Q: What are the starting sequences?

A: The target is pseudaminic acid cytidylyltransferase from Alteromonadales: MNVAIIPARAGSKRIPHKNIKHFAGKPIIAYSIEQALASDAIDEVIVSTDSEKIAEIAQQYGAKTPFLRPASLAQDDTPTMPVISHALSQLSLNHVIENVCLIYPAAPLISSFDIDAAYSQWITTDKDYIFSVVSYASPIQRALYFNERNELAMLFESNLNKRSQELTHTFHDAGMFYWGRKDAFQEERVVYSTRASVYELSRWKSQDIDTPEDWDYAERLYKISVSSD

The starting design is an 81-residue minibinder: MRIYPVILKDGRLAASVMFYKGKFYIYDKANQNSYVEGTREEFEAPEDSELSEEDIRQIAEAAANGVPEYEGENFTMKKVR

The predicted pose of the binder on its target:
Amino acid sequence: MNVAIIPARAGSKRIPHKNIKHFAGKPIIAYSIEQALASDAIDEVIVSTDSEKIAEIAQQYGAKTPFLRPASLAQDDTPTMPVISHALSQLSLNHVIENVCLIYPAAPLISSFDIDAAYSQWITTDKDYIFSVVSYASPIQRALYFNERNELAMLFESNLNKRSQELTHTFHDAGMFYWGRKDAFQEERVVYSTRASVYELSRWKSQDIDTPEDWDYAERLYKISVSSD
Amino acid sequence: MRIYPVILKDGRLAASVMFYKGKFYIYDKANQNSYVEGTREEFEAPEDSELSEEDIRQIAEAAANGVPEYEGENFTMKKVR
Repeated sequence: MNVAIIPARAGSKRIPHKNIKHFAGKPIIAYSIEQALASDAIDEVIVSTDSEKIAEIAQQYGAKTPFLRPASLAQDDTPTMPVISHALSQLSLNHVIENVCLIYPAAPLISSFDIDAAYSQWITTDKDYIFSVVSYASPIQRALYFNERNELAMLFESNLNKRSQELTHTFHDAGMFYWGRKDAFQEERVVYSTRASVYELSRWKSQDIDTPEDWDYAERLYKISVSSD
Repeated sequence: MRIYPVILKDGRLAASVMFYKGKFYIYDKANQNSYVEGTREEFEAPEDSELSEEDIRQIAEAAANGVPEYEGENFTMKKVR
């Protein structure tokens, strides 16, 4: 079976109660749960949380919470992969898991079509992972900064005189969803490697939400997206 | 949803086909971020495809009918999901 795992801890420093704060009329986690449930590729939707309150809300939106996450795996500095491998160890007691979709809890622009399309591209390969990415608004090769003497410099000076079409296409992790084989997640294999492929999203679909300003921006994007429908 | 890897007779993956809500989506290996969308009657071969127009027509028919596998002259396909 294919399982979606949505890691959603109670603690958040920048946005209090982030994972259950209302976004456009619903708890933000509800968007991730609902689109995961609408996916044809996902058989079960699991929320990993340390909070009984988050578990209750997740269940109201149709997700399963068959375990509580230990507090030792719910700290500010807890890496994501140990959280997923813990969830798989709990689920494997009663399930034969083939593939895993890690879905971030604050991804209100996620779509079941993109989840399914990424799965369809990846499942035909021998790759460990496929994950959502987004292009840079400007080529990263042209990144500028101020050096230690507070002088303007290029981060990658070898590209100074290259034309845009001479630059390699670049992208970054969208922070939305990650398909992978059960053993790849269980063994915590590196995601950024030659054993991964990528699913490139339109830039408007991806917005990491770490600050209240990010939240307001994402709500504006969401309202535009539903108005176009 | 139905998913078919399309494998050339030499063993190379030529395309991944998704049949989803009455539409075809072909992921071409040469263009990892592009799908060719179509219906059974309006499906066209991707540009620079190693699959002929006849191959694409057979693939579309097999995927629409949900066959577990199909063997064409130049390719094979087996349903994954």

Every structure here, and every gain, loss or tie, is a computational estimate rather than a measurement.

Q: How does the design sit?

A: Its strands lie against the target helix that carries Phe113, Asp116, Ala117, Tyr119, Ser120, Gln121 and Ile123, and against Thr124 just beyond. Both ends of the binder, Met1 and Arg81, reach the target loop holding Asp40 and Ala41.

Q: The first round is L13R, at a binder loop leucine that grazes target Thr124. How does it change affinity?

A: It probably leaves it about unchanged, so the starting design remains the running best. Arginine only brushes target Thr124 and Thr125, which suggests a peripheral position.

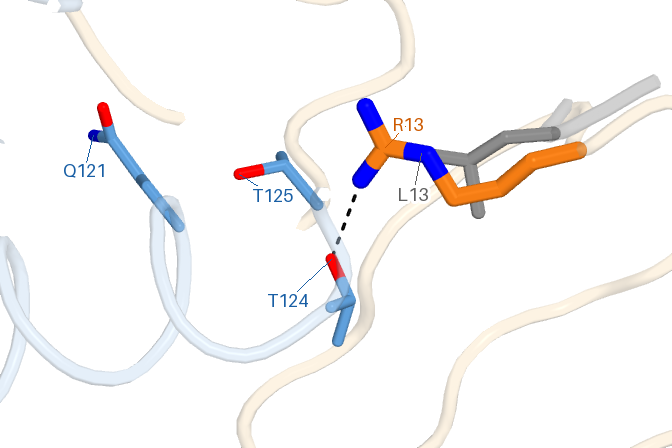
L13R near target Gln121, Thr124 and Thr125, with the old side chain gray, the new one orange and target residues blue. Each close-up shows one of several predicted models, with close polar atoms joined by dashes; only those that persist from model to model count as bonds in the text.

Q: Suppose Y27F goes in, where the binder's strand tyrosine rests on target Gln121. What happens to binding?

A: Predicted binding increases, and this becomes the running best. Phe27 keeps Gln121 and adds target Ala117, although binder Arg81 loses some contacts. Without its hydroxyl, the ring may settle more easily against alanine's methyl group.

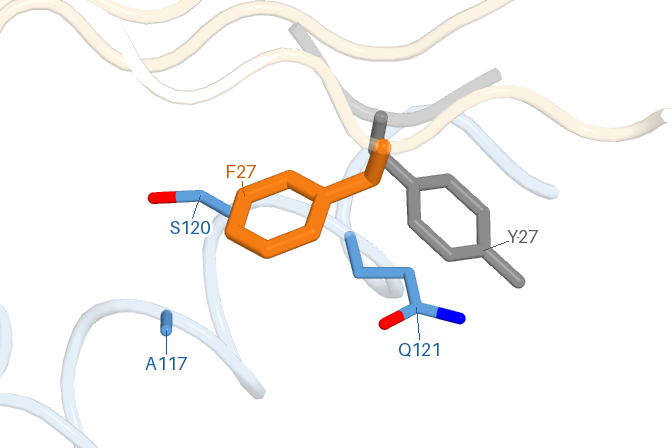
Y27F with target Ala117, Ser120 and Gln121.

Q: Next come L13N, Y20L, Y25N and V80A. Both tyrosines lie on target Phe113, Leu13 skims the two threonines, and Val80 now has no stable contact. Is this predicted to be an improvement?

A: No, a step backward. Leu20 shifts to target Asp40 and Asp116, while Asn25 touches Phe113 and Ala117 and hydrogen-bonds to Gln121. Removing two rings from Phe113 may cost more than that bond returns, but no substitution is isolated.

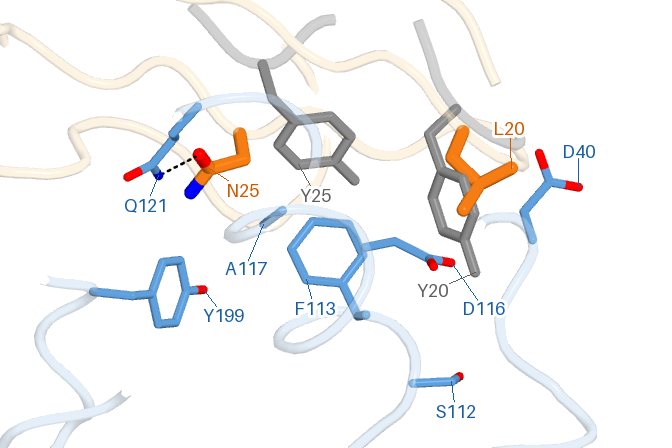
Y20L and Y25N with target Asp40, Phe113, Asp116, Ala117 and Gln121.

Q: How do I3F, L13I, Y20L and K29M change affinity? Ile3 sits against target Tyr119, Ser120 and Ile123, Tyr20 against Phe113, and the other two make glancing contacts.

A: They probably lower it sharply, and no reliable binding arrangement emerges. Phenylalanine could be too bulky at binder position 3, though that is conjecture.

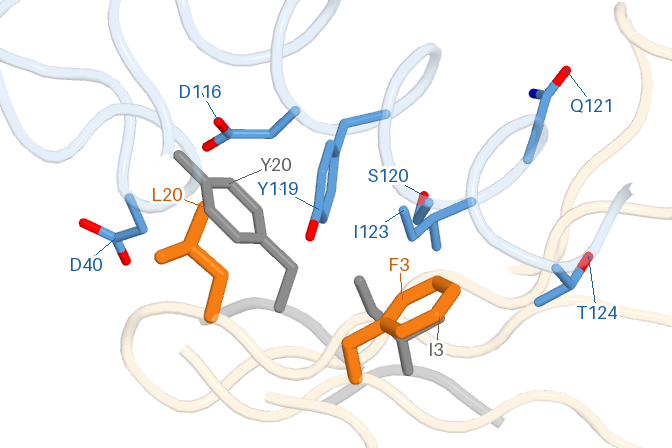
I3F and Y20L with target Asp116, Tyr119, Ser120 and Ile123.

Q: What happens with I3M, Y20K, Y25F and F27H? Ile3 is as before, the tyrosines meet target Phe113, and Phe27 covers Ala117 and Gln121.

A: Predicted binding falls steeply, again without a trustworthy placement. With so much of the helix-facing surface altered, the cause is unclear.

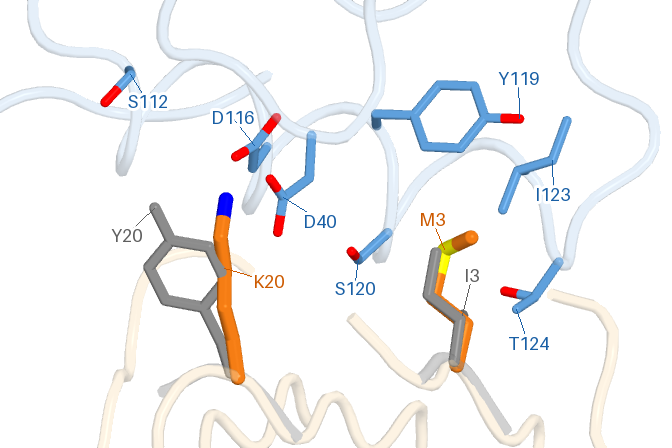
I3M and Y20K, laid onto the earlier design's pose, with target Asp116, Tyr119, Ser120 and Ile123.

Q: Is M1Q with S16P and Y35Q predicted to beat the running best? Met1 touches target Asp40, Ala41 and Asp116. Ser16 hydrogen-bonds to the Ser120 backbone and contacts Thr124, and Tyr35 now just skims Phe113.

A: No, it is a large step backward, with the docking uncertain. Proline removes the serine hydroxyl and tends to disrupt strands, making it a plausible but unproven cause.

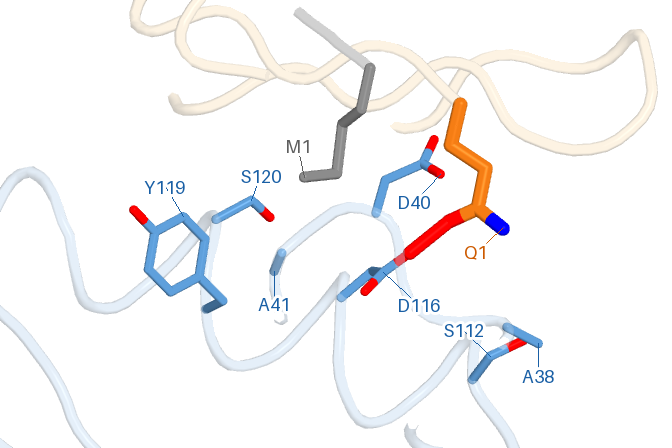
M1Q with target Asp40, Ala41 and Asp116.

Q: How do L13F, S16Y, K29L and R81N change affinity? Ser16 bonds to the target backbone at Ser120 and Arg81 at Asp40, while Leu13 and Lys29 hardly touch.

A: They probably lower it greatly, and the complex cannot be modelled with confidence. Tyrosine may not fit where serine tucks against the helix, though the other substitutions could contribute.

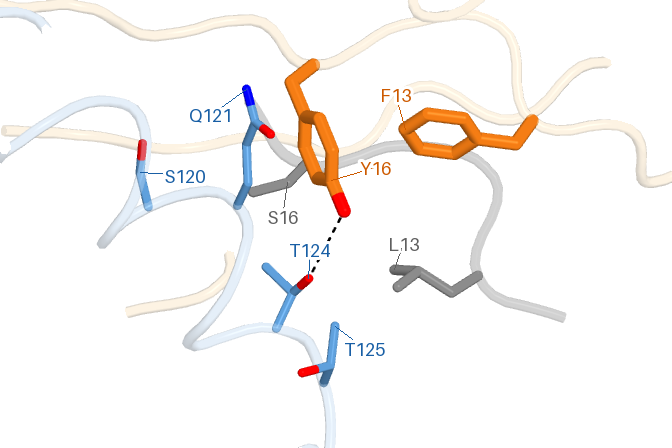
S16Y and L13F with target Ser120, Gln121, Thr124 and Thr125.

Q: Take Y20D alone, replacing a ring that lies on target Phe113. What happens to binding?

A: Predicted binding decreases. Asp20 gives up that contact and sits close to target Asp40 and Asp116, where the negative charges likely repel.

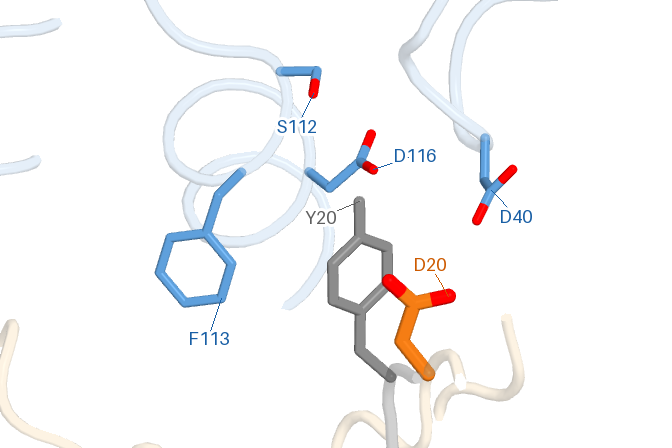
Y20D with target Asp40, Phe113 and Asp116.

Q: Are P5A, Y20R and R81F predicted to be an improvement? Pro5 rests on target Thr124, Tyr20 on Phe113, and Arg81 bonds to the Asp40 backbone.

A: Yes, and all three enter the running best. Arg20 retains Phe113, hydrogen-bonds to target Ser112 and forms a salt bridge with Asp116. Ala5 keeps Thr124, Phe81 lies against Tyr119, and binder Phe27 gains Ser120. Arginine seems suited to this spot, offering a long stem for the ring and a positive tip for the acid. Its share of the gain is unknown, however, and the earlier variant containing lysine here fared badly.

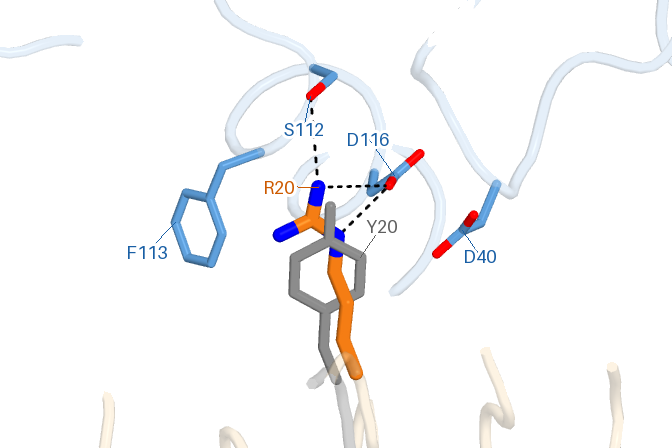
Y20R with target Asp40, Ser112, Phe113 and Asp116.

Q: How do M1L, F27I and Y35R change affinity? Met1 touches target Asp40, Ala41 and Asp116, Phe27 spans Ala117, Ser120 and Gln121, and Tyr35 meets Phe113.

A: They probably lower it. Leu1 loses Asp116, Ile27 loses Ser120, and Arg35 finds no lasting partner. The thinner packing apparently outweighs a new salt bridge from binder Lys21 to target Asp40.

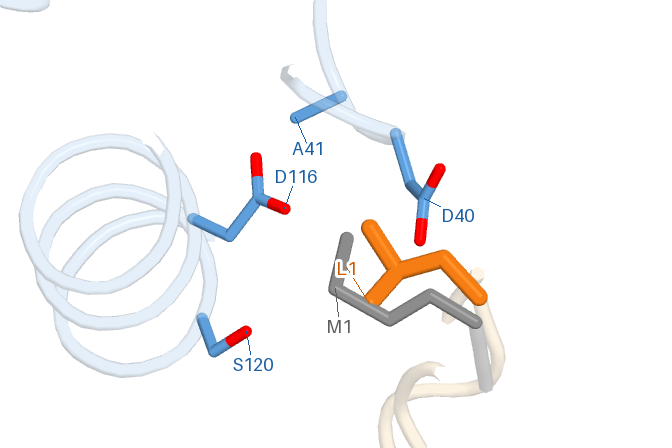
M1L with target Asp40, Ala41 and Asp116.

Q: What happens with M18V, R20Y and Y25I? Met18 stretches over target Phe113, Asp116, Ala117 and Ser120, Arg20 pairs with Asp116, and Tyr25 contacts Phe113.

A: Predicted binding drops a long way. Val18 reaches only Ser120 and Tyr20 only Asp40, while Ile25 keeps Phe113. Losing both methionine's reach and the salt bridge likely weakens the center of the interface.

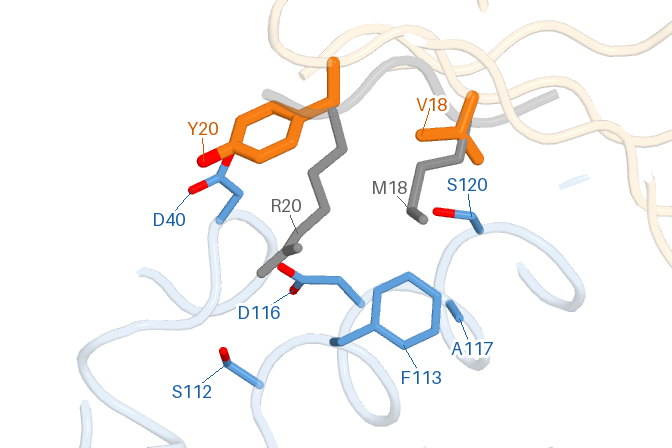
R20Y and M18V with target Asp40, Phe113, Asp116, Ala117 and Ser120.

Q: Are I3V, K29A, A60V and V67I predicted to improve on the running best? Ile3 contacts target Tyr119, Ser120 and Ile123, and the others have no consistent contact.

A: Yes, and all four are carried forward. Val3 touches only Ser120, and the other three stay off the target. Binder Phe81 gains target Ala41, while Phe27 loses Ser120. These contacts do not explain the gain.

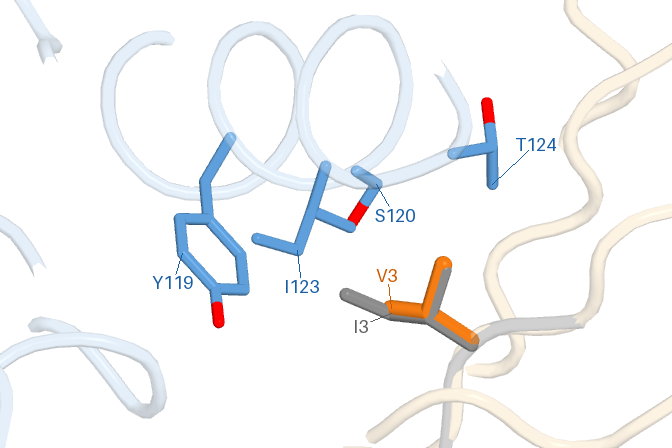
I3V with target Tyr119, Ser120 and Ile123.

Q: How do V3H, R20L, Y25H and V80S change affinity? Val3 meets target Ser120, Arg20 engages Ser112, Phe113 and Asp116, Tyr25 meets Phe113, and Val80 grazes Ile123 and Thr124.

A: They probably lower it drastically, leaving no dependable model of the complex. Leucine cannot form the salt bridge, which may be part of the reason.

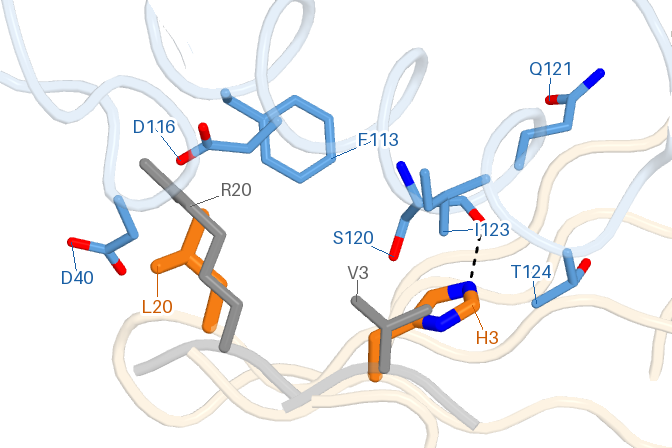
R20L and V3H with target Phe113, Asp116, Ser120 and Ile123.

Q: Consider S16R alone. The serine now hydrogen-bonds to target Thr124 and the backbone of Ser120 and Gln121. What happens to binding?

A: Predicted binding decreases. Arg16 still bonds to Ser120 and Gln121, but no longer to their backbone or to Thr124. Binder Ala5 and Leu13 lose Thr124, and Phe27 loses Ala117. Despite new polar contacts elsewhere, the longer side chain seems to push its neighbors off the target.

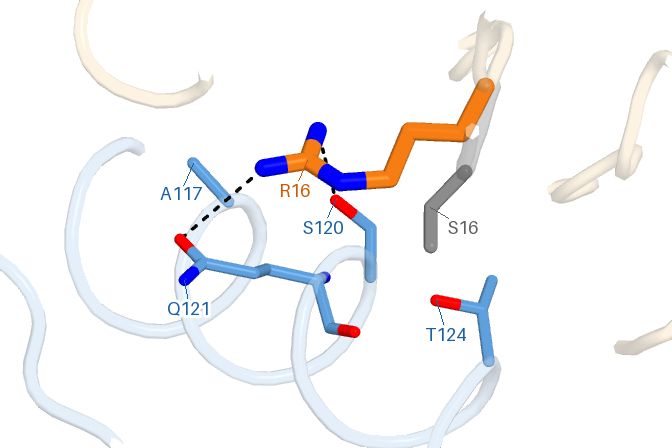
S16R with target Ala117, Ser120, Gln121 and Thr124.

Q: Are L13N, M18W and R20F predicted to be an improvement? Leu13 now rests on target Thr124, Met18 lies along the helix, and Arg20 engages Ser112, Phe113 and Asp116.

A: No, a major step backward. Trp18 touches the same residues as methionine and Asn13 only brushes the threonines. Phe20 keeps just Phe113, so its lost polar bonds are a likely contributor, though tryptophan's bulk may also matter.

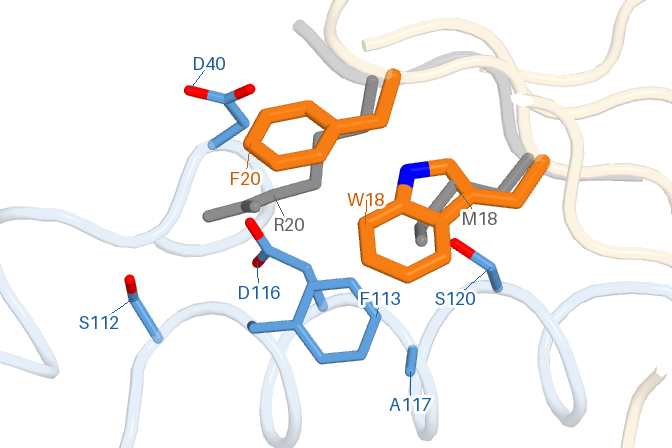
M18W and R20F with target Ser112, Phe113, Asp116, Ala117 and Ser120.

Q: How does M77L change affinity? This strand methionine has no regular contact with the target.

A: It probably leaves it much the same, and the running best stands. Leucine also stays clear of the target, consistent with a position outside the interface.

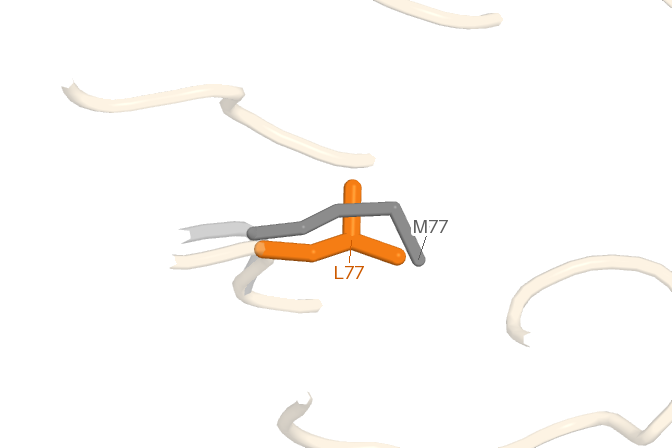
M77L, with no target residue close enough to be drawn.

Q: Which design is best overall?

A: The one combining I3V, P5A, Y20R, Y27F, K29A, A60V, V67I and R81F. It is predicted to bind far better than the start, with a confidently modelled interface.

Its sequence is: MRVYAVILKDGRLAASVMFRKGKFYIFDAANQNSYVEGTREEFEAPEDSELSEEDIRQIVEAAANGIPEYEGENFTMKKVF

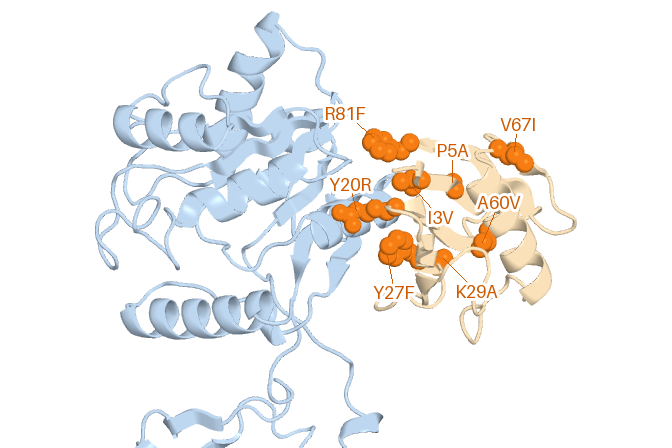
The final complex, with the target pale blue, the binder pale orange and side chains that differ from the start as orange spheres.

Q: What does this target want from a binder?

A: The predictions favor nonpolar cover along its helix, with well-placed polar bonds. Binder Met18 spans the helix, Phe27 covers target Ala117 and Gln121, and the rings of binder Tyr25 and Tyr35 meet target Phe113. Position 20 does best with arginine, which pairs with target Asp116, and position 16 with a small serine that bonds to the helix backbone. At the edges, binder Met1 and Phe81 cover target Asp40 and Ala41, while compact Val3 and Ala5 meet target Ser120 and Thr124. Positions 13 and 77 each tolerate the one substitution tried there alone.

Single substitutions support removing the hydroxyl at position 27, and argue against negative charge at 20 and a long side chain at 16. More tentatively, since the evidence comes from combinations, the predictions disfavor rings at 3, valine or tryptophan at 18, and trading Arg20 for an uncharged residue.